An antibody approaching this site on a MoaD/ThiS family protein from Gammaproteobacteria faced two kinds of chemistry. A helical surface presented closely spaced acids and bases, while the neighbouring loops offered a methionine and a phenylalanine. The problem was to cover the greasy patch without stripping water from charges and leaving them unpartnered.

Target sequence: MARVFIPDHLASVTDNVREVEVMASTFRELVQKLDERFPGAAEAIMGKVAVAIDGDIIHDPFLDPLEADSEVHFLHRIEGG

Starting antibody Fv: VH: EVQLVQSGAEVKKPGASVKVSCKASGYNFDFHFMYWVRQAPGQGLEWIGEIFPEYSDTNFNEKFKSRATLTVDTSTSTAYLELSSLRSEDTAVYYCARLPGGPYWGQGTLVTVSS VL: DIQMTQSPSSLSASVGDRVTITCKASQNVDDYLAWFQQKPGKAPKGLIRSASTLLSGVPSRFSGSGSGTDFTLTISSLQPEDFATYYCQQNYDGRVTFGQGTKVEIK

The predicted pose of the binder on its target:
């Protein structure tokens, strides 16, 4: 089960759930399952946040692989400049 | 208000193709999964596949994978299902749906395949 | 694929009856289970998501329960507008499947 940590700026979408476990092998699958559980999650996440997967920051992930016990953190995107 | 408006009924001969459209409004089309489901006369619901419009990423029921194509036009917020090599058993009402966050369903498109 | 089996395939009931429909998954789907209502000539309408969460605008006489493989939709006091076909649907593995449907008819 991947462990997903929900930051303050996404908490309204998850009804203040801050940590959830999801069975997923890719980020795409994780997002789809989050969206099923928390309607609007895919819209809130995709193209709008950076993601840390097991400590590696990935800008605009989609098909990135997950391990069975991966930790996923959603981060604010940092605008250039 | 979320709306999914589908193209009109189609009559096709065996071996032909059909392309059904689904125009979405009232939400951010690019970032919600769009599902395609069909229902043969007197039968239950059958999933065909889904698409995530922003990446045009698709996932299919294996039964349809060789004959179905899912596409989107994000500039018009329209999803398309194309089903090729039609057979009489493909006669059904075809639905588009946004399932999480609703669900919201299109009104359905009857496709009749007859010789 | 995950098979969804509904019971019964049809039932007859009177207004005011308590109606129970079951849905069994061939393998664990956690709570990724939805219930839909469909009337002839109409698109399906959502009732329940996440096994037990009642959707907005759905009357409180509808409830869902279960997790894993065994799920139940209950209508506590059947109303005339509730005569329809009901489907369960899972989306646990990204490969959607529906139950075969349960037709609820007037006795």
């Amino acid at each position: 089960m991947a462990r997903v940590f929900i930051p303050d700026h996404l908490a309204s979408v998850t009804d203040n759930v801050r940590e959830v476990e999801v069975m997923a092998s890719t980020f795409r699958e994780l997002v789809q399952k989050l969206d099923e559980r928390f309607p609007g999650a895919a819209e809130a996440i995709m193209g709008k946040v950076a993601v840390a997967i097991d400590g590696d920051i990935i800008h605009d992930p989609f098909l990135d692989p997950l391990e069975a016990d991966s930790e996923v953190h959603f981060l604010h995107r940092i605008e250039g400049g | 208000e979320v709306q999914l408006v589908q193209s009109g009924a189609e009559v096709k001969k065996p071996g032909a193709s059909v392309k059904v459209s689904c125009k979405a409004s009232g939400y951010n089309f690019d970032f919600h999964f769009m599902y395609w489901v069909r229902q043969a006369p007197g039968q239950g619901l059958e999933w065909i596949g889904e698409i995530f419009p922003e990446y045009s990423d698709t996932n299919f029921n294996e039964k349809f994978k060789s004959r179905a194509t899912l596409t989107v036009d994000t500039s018009t917020s329209t999803a398309y299902l194309e089903l090729s090599s039609l057979r009489s058993e493909d006669t059904a009402v075809y639905y588009c749906a946004r399932l999480p966050g609703g669900p919201y369903w299109g009104q359905g498109t009857l496709v009749t395949v007859s010789s | 694929d995950i098979q969804m089996t509904q019971s019964p395939s049809s039932l007859s009931a009177s207004v005011g009856d308590r109606v129970t429909i079951t849905c069994k998954a061939s393998q664990n789907v956690d709570d990724y289970l939805a219930w839909f209502q469909q009337k002839p000539g109409k698109a399906p309408k959502g009732l329940i998501r996440s096994a037990s969460t009642l959707l907005s605008g759905v009357p409180s006489r509808f409830s869902g329960s279960g997790s894993g493989t065994d799920f139940t939709l209950t209508i506590s006091s059947l109303q005339p507008e509730d005569f329809a076909t009901y489907y369960c649907q899972q989306n646990y593995d990204g490969r959607v499947t529906f139950g075969q449907g349960t037709k609820v008819e007037i006795k």

All structures and effects of swaps described here were computed rather than measured. Antibody residues carry H: for the heavy chain or L: for the light, target residues have no prefix, and numbering runs sequentially along each chain.

In the starting model, H:Phe52 and H:Tyr55 covered Met46 and Phe62, while H:Glu50 and H:Asp57 formed salt bridges with Arg28. The light chain met the helix around Lys33 and Glu36. Each variant was built from the running best, initially this design, and compared with it.

Given H:Phe33→Leu, the model expected greatly diminished binding. This CDR-H1 ring had rested against Gln32, and with leucine the antibody could not be placed reliably. Leucine is hydrophobic too, so the broad, flat shape of the ring may have been what counted. The starting design was kept.

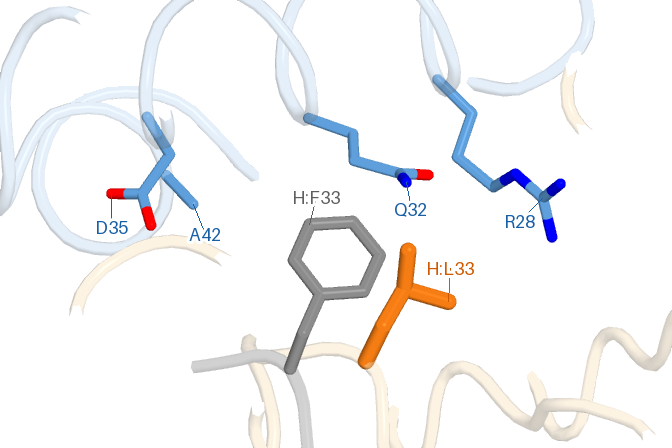
H:Phe33→Leu near Arg28, Gln32, Asp35 and Ala42, with the old side chain gray, the new one orange and target residues blue. Throughout, dashed lines are the polar contacts of just the one model drawn; the discussion ignores those that don't recur across predictions.

When H:Pro100→Leu was introduced in CDR-H3, the predicted verdict was a large improvement. Proline had lain against Asp35 and Glu36, yet leucine made no consistent target contact. The gains appeared elsewhere: H:Leu99 reached Glu36 and Pro39, and H:Phe33 reached Ala42. Proline restricts the backbone, so replacing it may have let the loop settle differently. This variant became the running best.

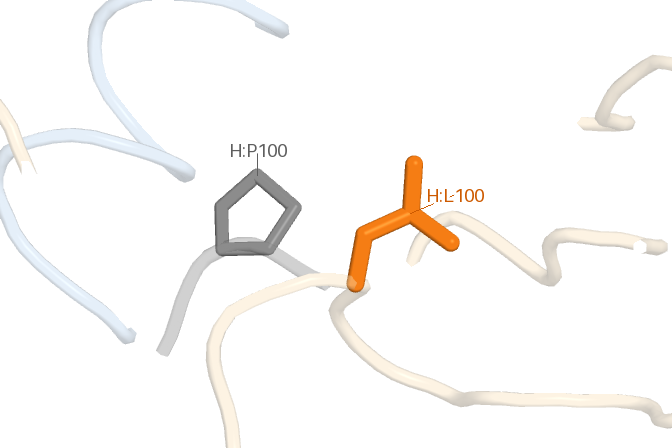
H:Pro100→Leu, with the previous binder laid onto the variant's pose and no target residue close enough to draw.

In the L:Asp93→Asn variant, the modelled interaction was much weakened. Both side chains only grazed Glu29 and Lys33 from CDR-L3, so the contacts did not explain the drop. The swap removed a negative charge with little change in shape, and it was not kept.

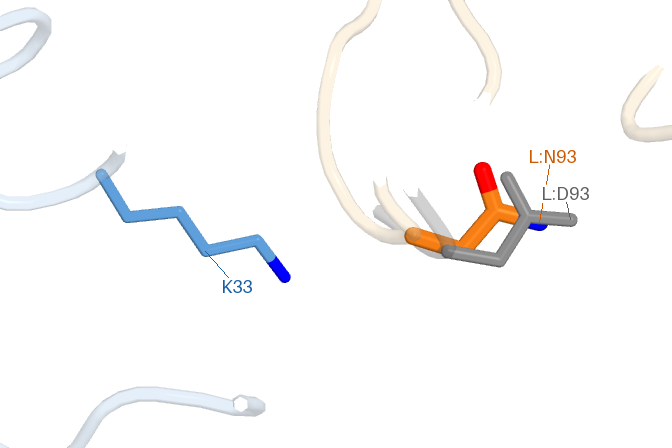
L:Asp93→Asn beside Lys33.

H:Phe33→Pro was predicted to give a far worse binder. In the running best, the ring touched Arg28, Val31, Gln32 and Ala42, whereas the proline variant had no dependable binding position. Like leucine, proline lacks an aromatic face, which strengthened the inference that one was useful here. Phenylalanine stayed.

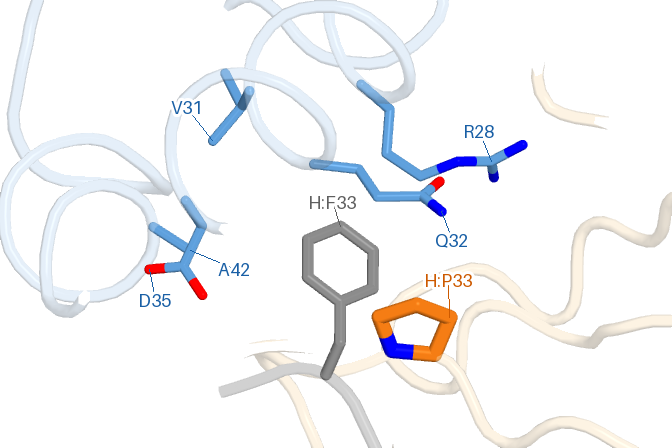
H:Phe33→Pro among Arg28, Val31, Gln32, Asp35 and Ala42.

L:Tyr92→Asp seemed to hurt predicted binding. The CDR-L3 tyrosine had leaned on Met23 and made a backbone hydrogen bond to Lys33. Aspartate exchanged both for a salt bridge with that lysine. An exposed ion pair competes with water and may have repaid too little of what was lost. Tyrosine was retained.

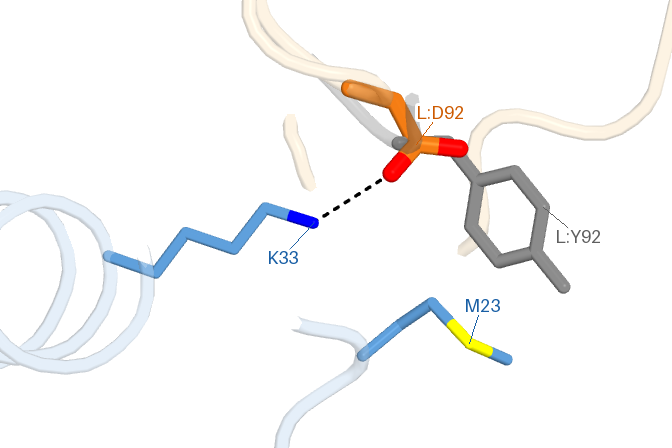
L:Tyr92→Asp with Met23 and Lys33.

With H:Asp57→Leu, the model expected sharply diminished binding. This CDR-H2 aspartate had touched Phe62 and paired with Arg28. Leucine might suit a phenylalanine neighbour, but no trustworthy complex emerged. Lost charge, added bulk or greater hydrophobicity could each have been responsible, and the running best stood.

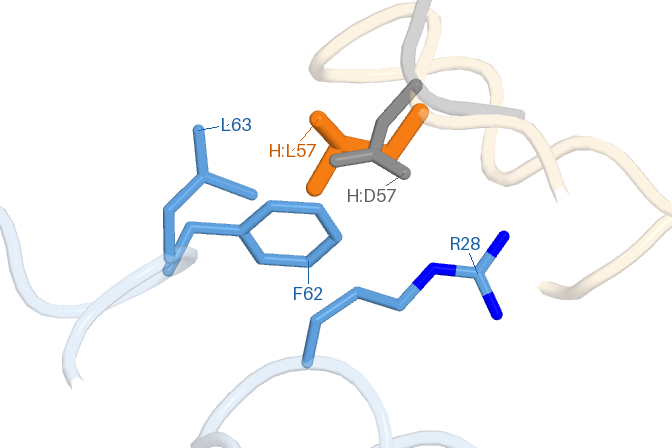
H:Asp57→Leu near Arg28, Phe62 and Leu63, with the variant laid onto the earlier design's pose.

For H:Gly101→Ser/L:Asn91→His/L:Asp93→Asn, the computed verdict was improvement. Where glycine had made no lasting contact in CDR-H3, serine hydrogen-bonded to Asp35 and the backbone of Gly40. In CDR-L3, histidine kept asparagine's hydrogen bond to Glu36 and added packing against it, while L:Asn93 only brushed Glu29. H:Leu100 now met Gln32 and Asp35, and H:Phe33 exchanged Ala42 for Phe62, although H:Tyr35 and H:Leu99 let go of Glu36.

Hydrogen-bond donors are sensible partners for an acidic surface, but no single swap could take the credit. L:Asp93→Asn had fared badly alone, so either its effect depended on context or its companions outweighed it. All three entered the running best.

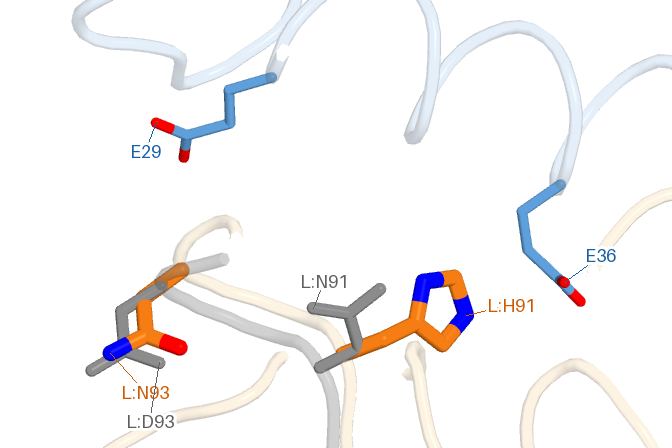
L:Asn91→His/L:Asp93→Asn near Glu29 and Glu36, with the previous binder laid onto the variant's pose.

In the H:Asn59→Tyr variant, the predicted interaction was greatly weakened. Both residues lay against Arg28, but elsewhere in CDR-H2, H:Phe52 lost Phe62 and H:Asp57 lost its backbone hydrogen bond to Arg28. The larger ring may have disturbed the loop's fit while adding no new partner. Asparagine remained.

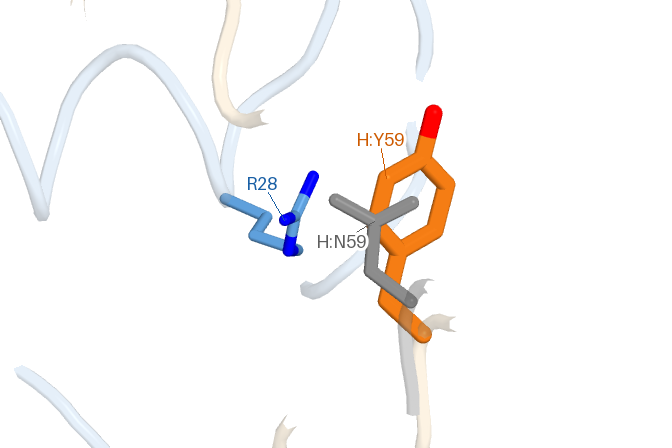
H:Asn59→Tyr against Arg28.

H:His32→Asn/H:Asp57→Ser/H:Leu100→Phe came out of the calculation as probably a worse binder. In CDR-H1, histidine's hydrogen bond to Glu43 dwindled to a glancing contact. H:Ser57 kept Phe62 but gave up Arg28, and H:Phe100 touched Asp35 and Ala42 in place of Gln32 and Asp35. The whole antibody shifted, with H:Phe31 leaving Glu43 and Met46 for Lys48, and H:Phe33 leaving Gln32 for Met46. With so much moving, the loss could not be assigned to one swap, and the set was dropped.

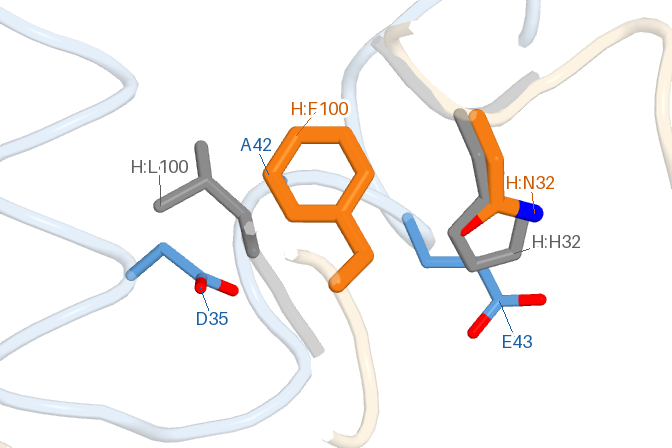
H:Leu100→Phe/H:His32→Asn near Asp35, Ala42 and Glu43, with the previous binder laid onto the variant's pose.

H:Met34→Leu/H:Leu100→Phe/L:Tyr92→Ser appeared to harm modelled binding. Neither side chain at H:34, in CDR-H1, engaged the target steadily. H:Phe100 traded Gln32 for Glu36, and L:Ser92 preserved the backbone hydrogen bond to Lys33 without tyrosine's packing. Meanwhile Glu36 lost its contact with L:Tyr32, its hydrogen bond with L:His91 and its salt bridge with the framework residue L:Arg49, which bonded to the backbone of Arg37 instead. Loosening this group of partners was a plausible cause, though the responsible swap was unclear. None was kept.

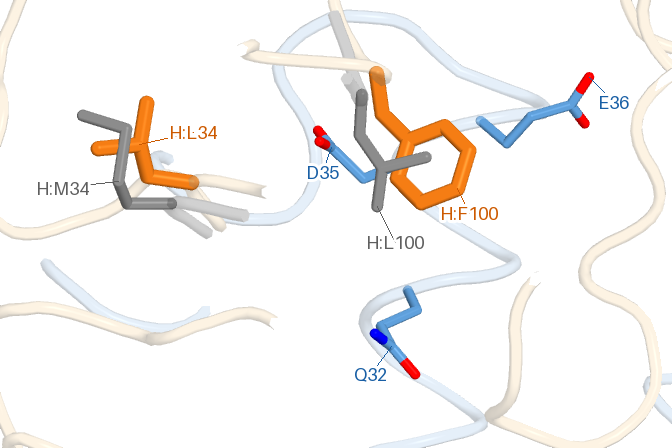
H:Leu100→Phe/H:Met34→Leu, with Gln32, Asp35 and Glu36 drawn.

Given H:His32→Lys/H:Asp57→Ile/L:His91→Asn, the model expected far poorer binding. The original residues had bonded to Glu43, Arg28 and Glu36 respectively, and the variant could not be positioned with any assurance. Isoleucine echoed the earlier leucine at H:57, another branched hydrophobic side chain, but the other swaps could also have contributed. The running best was unchanged.

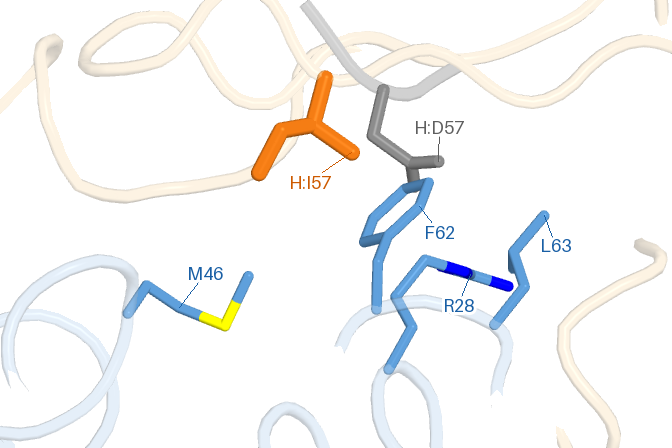
H:Asp57→Ile with Arg28, Met46, Phe62 and Leu63.

When H:Tyr55→Phe was introduced, the predicted verdict was essentially no change. The CDR-H2 ring still covered Met46 and Phe62, losing only its contact with Asp60. This suggested that the hydroxyl added little in this setting. With no clear gain, tyrosine stayed.

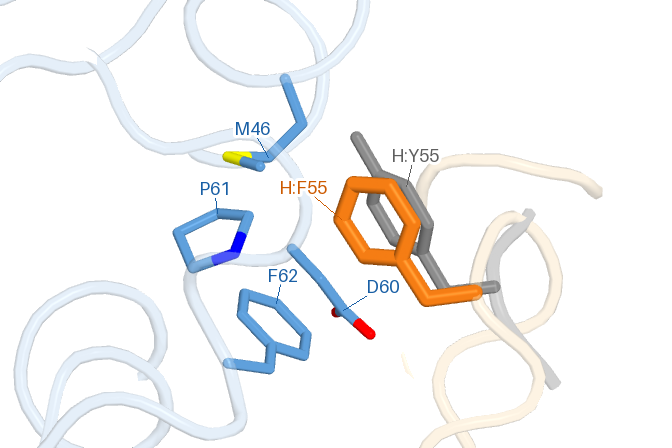
H:Tyr55→Phe beside Met46, Asp60, Pro61 and Phe62.

In the H:Asp57→Ser variant, the computed interaction was strengthened. Serine kept the contact with Phe62 while surrendering both the salt bridge and the backbone hydrogen bond to Arg28. That ion pair was evidently dispensable, perhaps because H:Glu50 could also partner the arginine, and a small neutral group may be easier to seat beside an aromatic ring than a carboxylate. The earlier results with leucine and isoleucine now looked more like trouble with bulk or hydrophobicity than with lost charge. This swap had also been part of an unfavourable triple, showing how a combination can hide a useful change. It joined the running best.

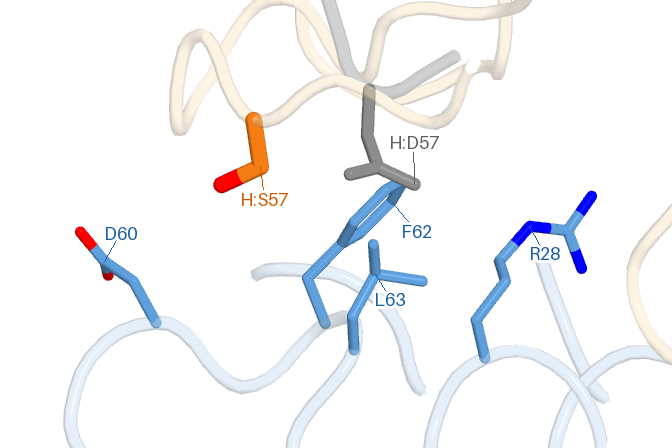
H:Asp57→Ser among Arg28, Asp60, Phe62 and Leu63.

The prediction marked H:Phe31→Tyr/L:Ser50→Thr/L:Tyr92→Asp as probably a worse binder. The CDR-H1 ring moved from Gly47 and Lys48 to Glu43, Met46 and Gly47. In CDR-L2, serine had hydrogen-bonded to Glu36 through both backbone and side chain, whereas threonine merely rested against it, and L:His91 lost Glu36 as well. L:Asp92 kept the backbone bond to Lys33 and replaced packing with a salt bridge. That swap had already been unfavourable alone, so the lost Glu36 bonds were only one possible explanation. The set was not carried forward.

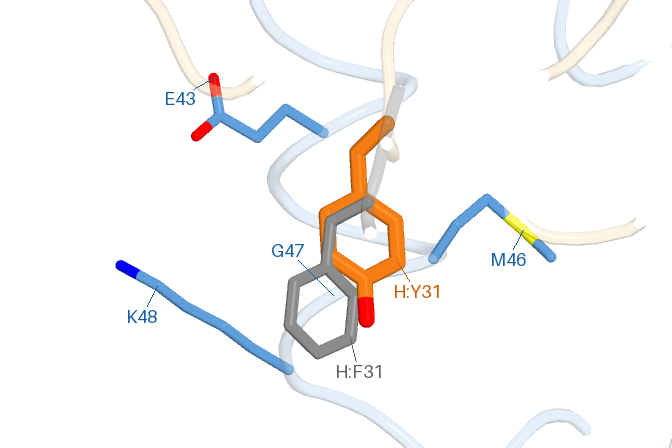
H:Phe31→Tyr near Glu43, Met46, Gly47 and Lys48.

H:His32→Asn/H:Asn59→Tyr/L:Ser50→Thr seemed to reduce predicted binding. H:Asn32 made a hydrogen bond to Glu43 where histidine had only been in contact, and H:Asn28, H:Leu100 and H:Ser101 picked up contacts too. However, H:Tyr59 left asparagine's partners, Phe62 and Leu63, for Arg28. L:Thr50 again lacked serine's hydrogen bonds and only skimmed Glu36 and Arg37. Either change might have outweighed the gains, and the running best stood.

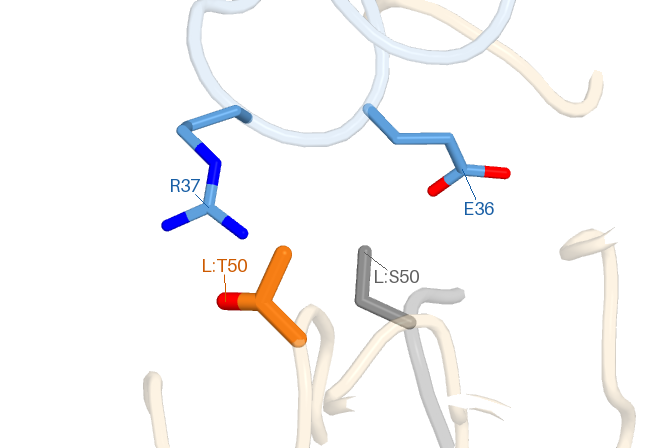
L:Ser50→Thr near Glu36 and Arg37.

With H:Ser57→Asn, the model expected much diminished binding. Both residues touched Phe62, so the contacts offered no explanation. One reading of the whole series was that this position preferred a very small polar side chain, with aspartate's pairing to Arg28 partly offsetting a size that asparagine carried without compensation. Serine was retained.

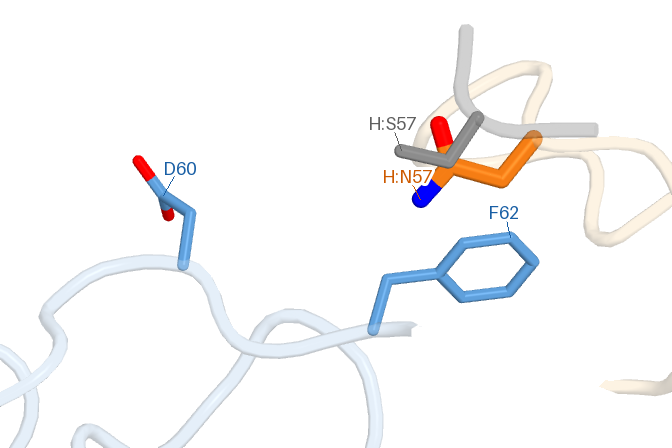
H:Ser57→Asn beside Asp60 and Phe62.

For L:Ser50→Glu, the computed verdict was severe impairment. Serine had sat close to Glu36 and hydrogen-bonded to it, while the glutamate variant yielded no reliable complex. A longer, negatively charged side chain probably crowded and repelled the target's carboxylate. Together with the threonine variants, this suggested a snug site for a small donor, and serine stayed.

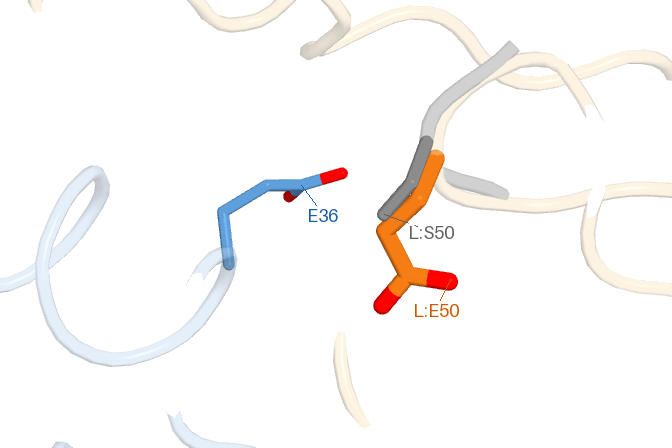
L:Ser50→Glu beside Glu36, with the variant laid onto the earlier design's pose.

The best design overall carried H:Asp57→Ser/H:Pro100→Leu/H:Gly101→Ser/L:Asn91→His/L:Asp93→Asn. It was predicted to bind far better than the start, with a confidently modelled interface.

Final antibody Fv: VH: EVQLVQSGAEVKKPGASVKVSCKASGYNFDFHFMYWVRQAPGQGLEWIGEIFPEYSSTNFNEKFKSRATLTVDTSTSTAYLELSSLRSEDTAVYYCARLLSGPYWGQGTLVTVSS VL: DIQMTQSPSSLSASVGDRVTITCKASQNVDDYLAWFQQKPGKAPKGLIRSASTLLSGVPSRFSGSGSGTDFTLTISSLQPEDFATYYCQQHYNGRVTFGQGTKVEIK

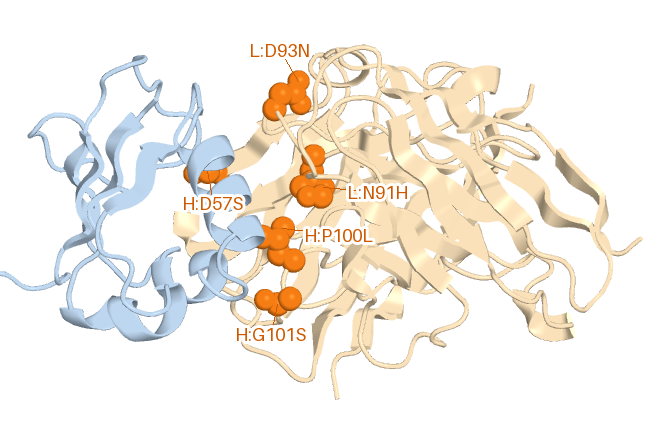
The whole final complex, with the target pale blue, the binder pale orange and side chains that differ from the start as orange spheres.

Over the Met46 and Phe62 patch, the predictions favoured an aromatic cover made of H:Phe33, H:Phe52 and a ring at H:55, where tyrosine and phenylalanine served about equally. Beside these, they preferred small polar residues, H:Ser57 and H:Asn59. Arg28 ended up paired with H:Glu50 and hydrogen-bonded to H:Tyr35, and did not appear to need a second acid.

Along the helix, they favoured surrounding Glu36 with hydrogen-bond donors, chiefly L:Ser50 and L:His91, supported by L:Tyr32 and L:Arg49. L:Tyr92 lay against Lys33, and leucine at H:100, over Gln32 and Asp35, was preferred to proline. The evidence for H:Ser101, L:His91 and L:Asn93 applied only to the three together.

The predictions argued against removing the ring at H:33, enlarging H:57 or H:59, putting an acid at L:50, and trading L:Tyr92 for a salt bridge. Phenylalanine at H:100 and threonine at L:50 were suspect too, though seen only in combinations. Despite its many charges, this surface appeared to favour close fit and well-placed hydrogen bonds over additional ion pairs.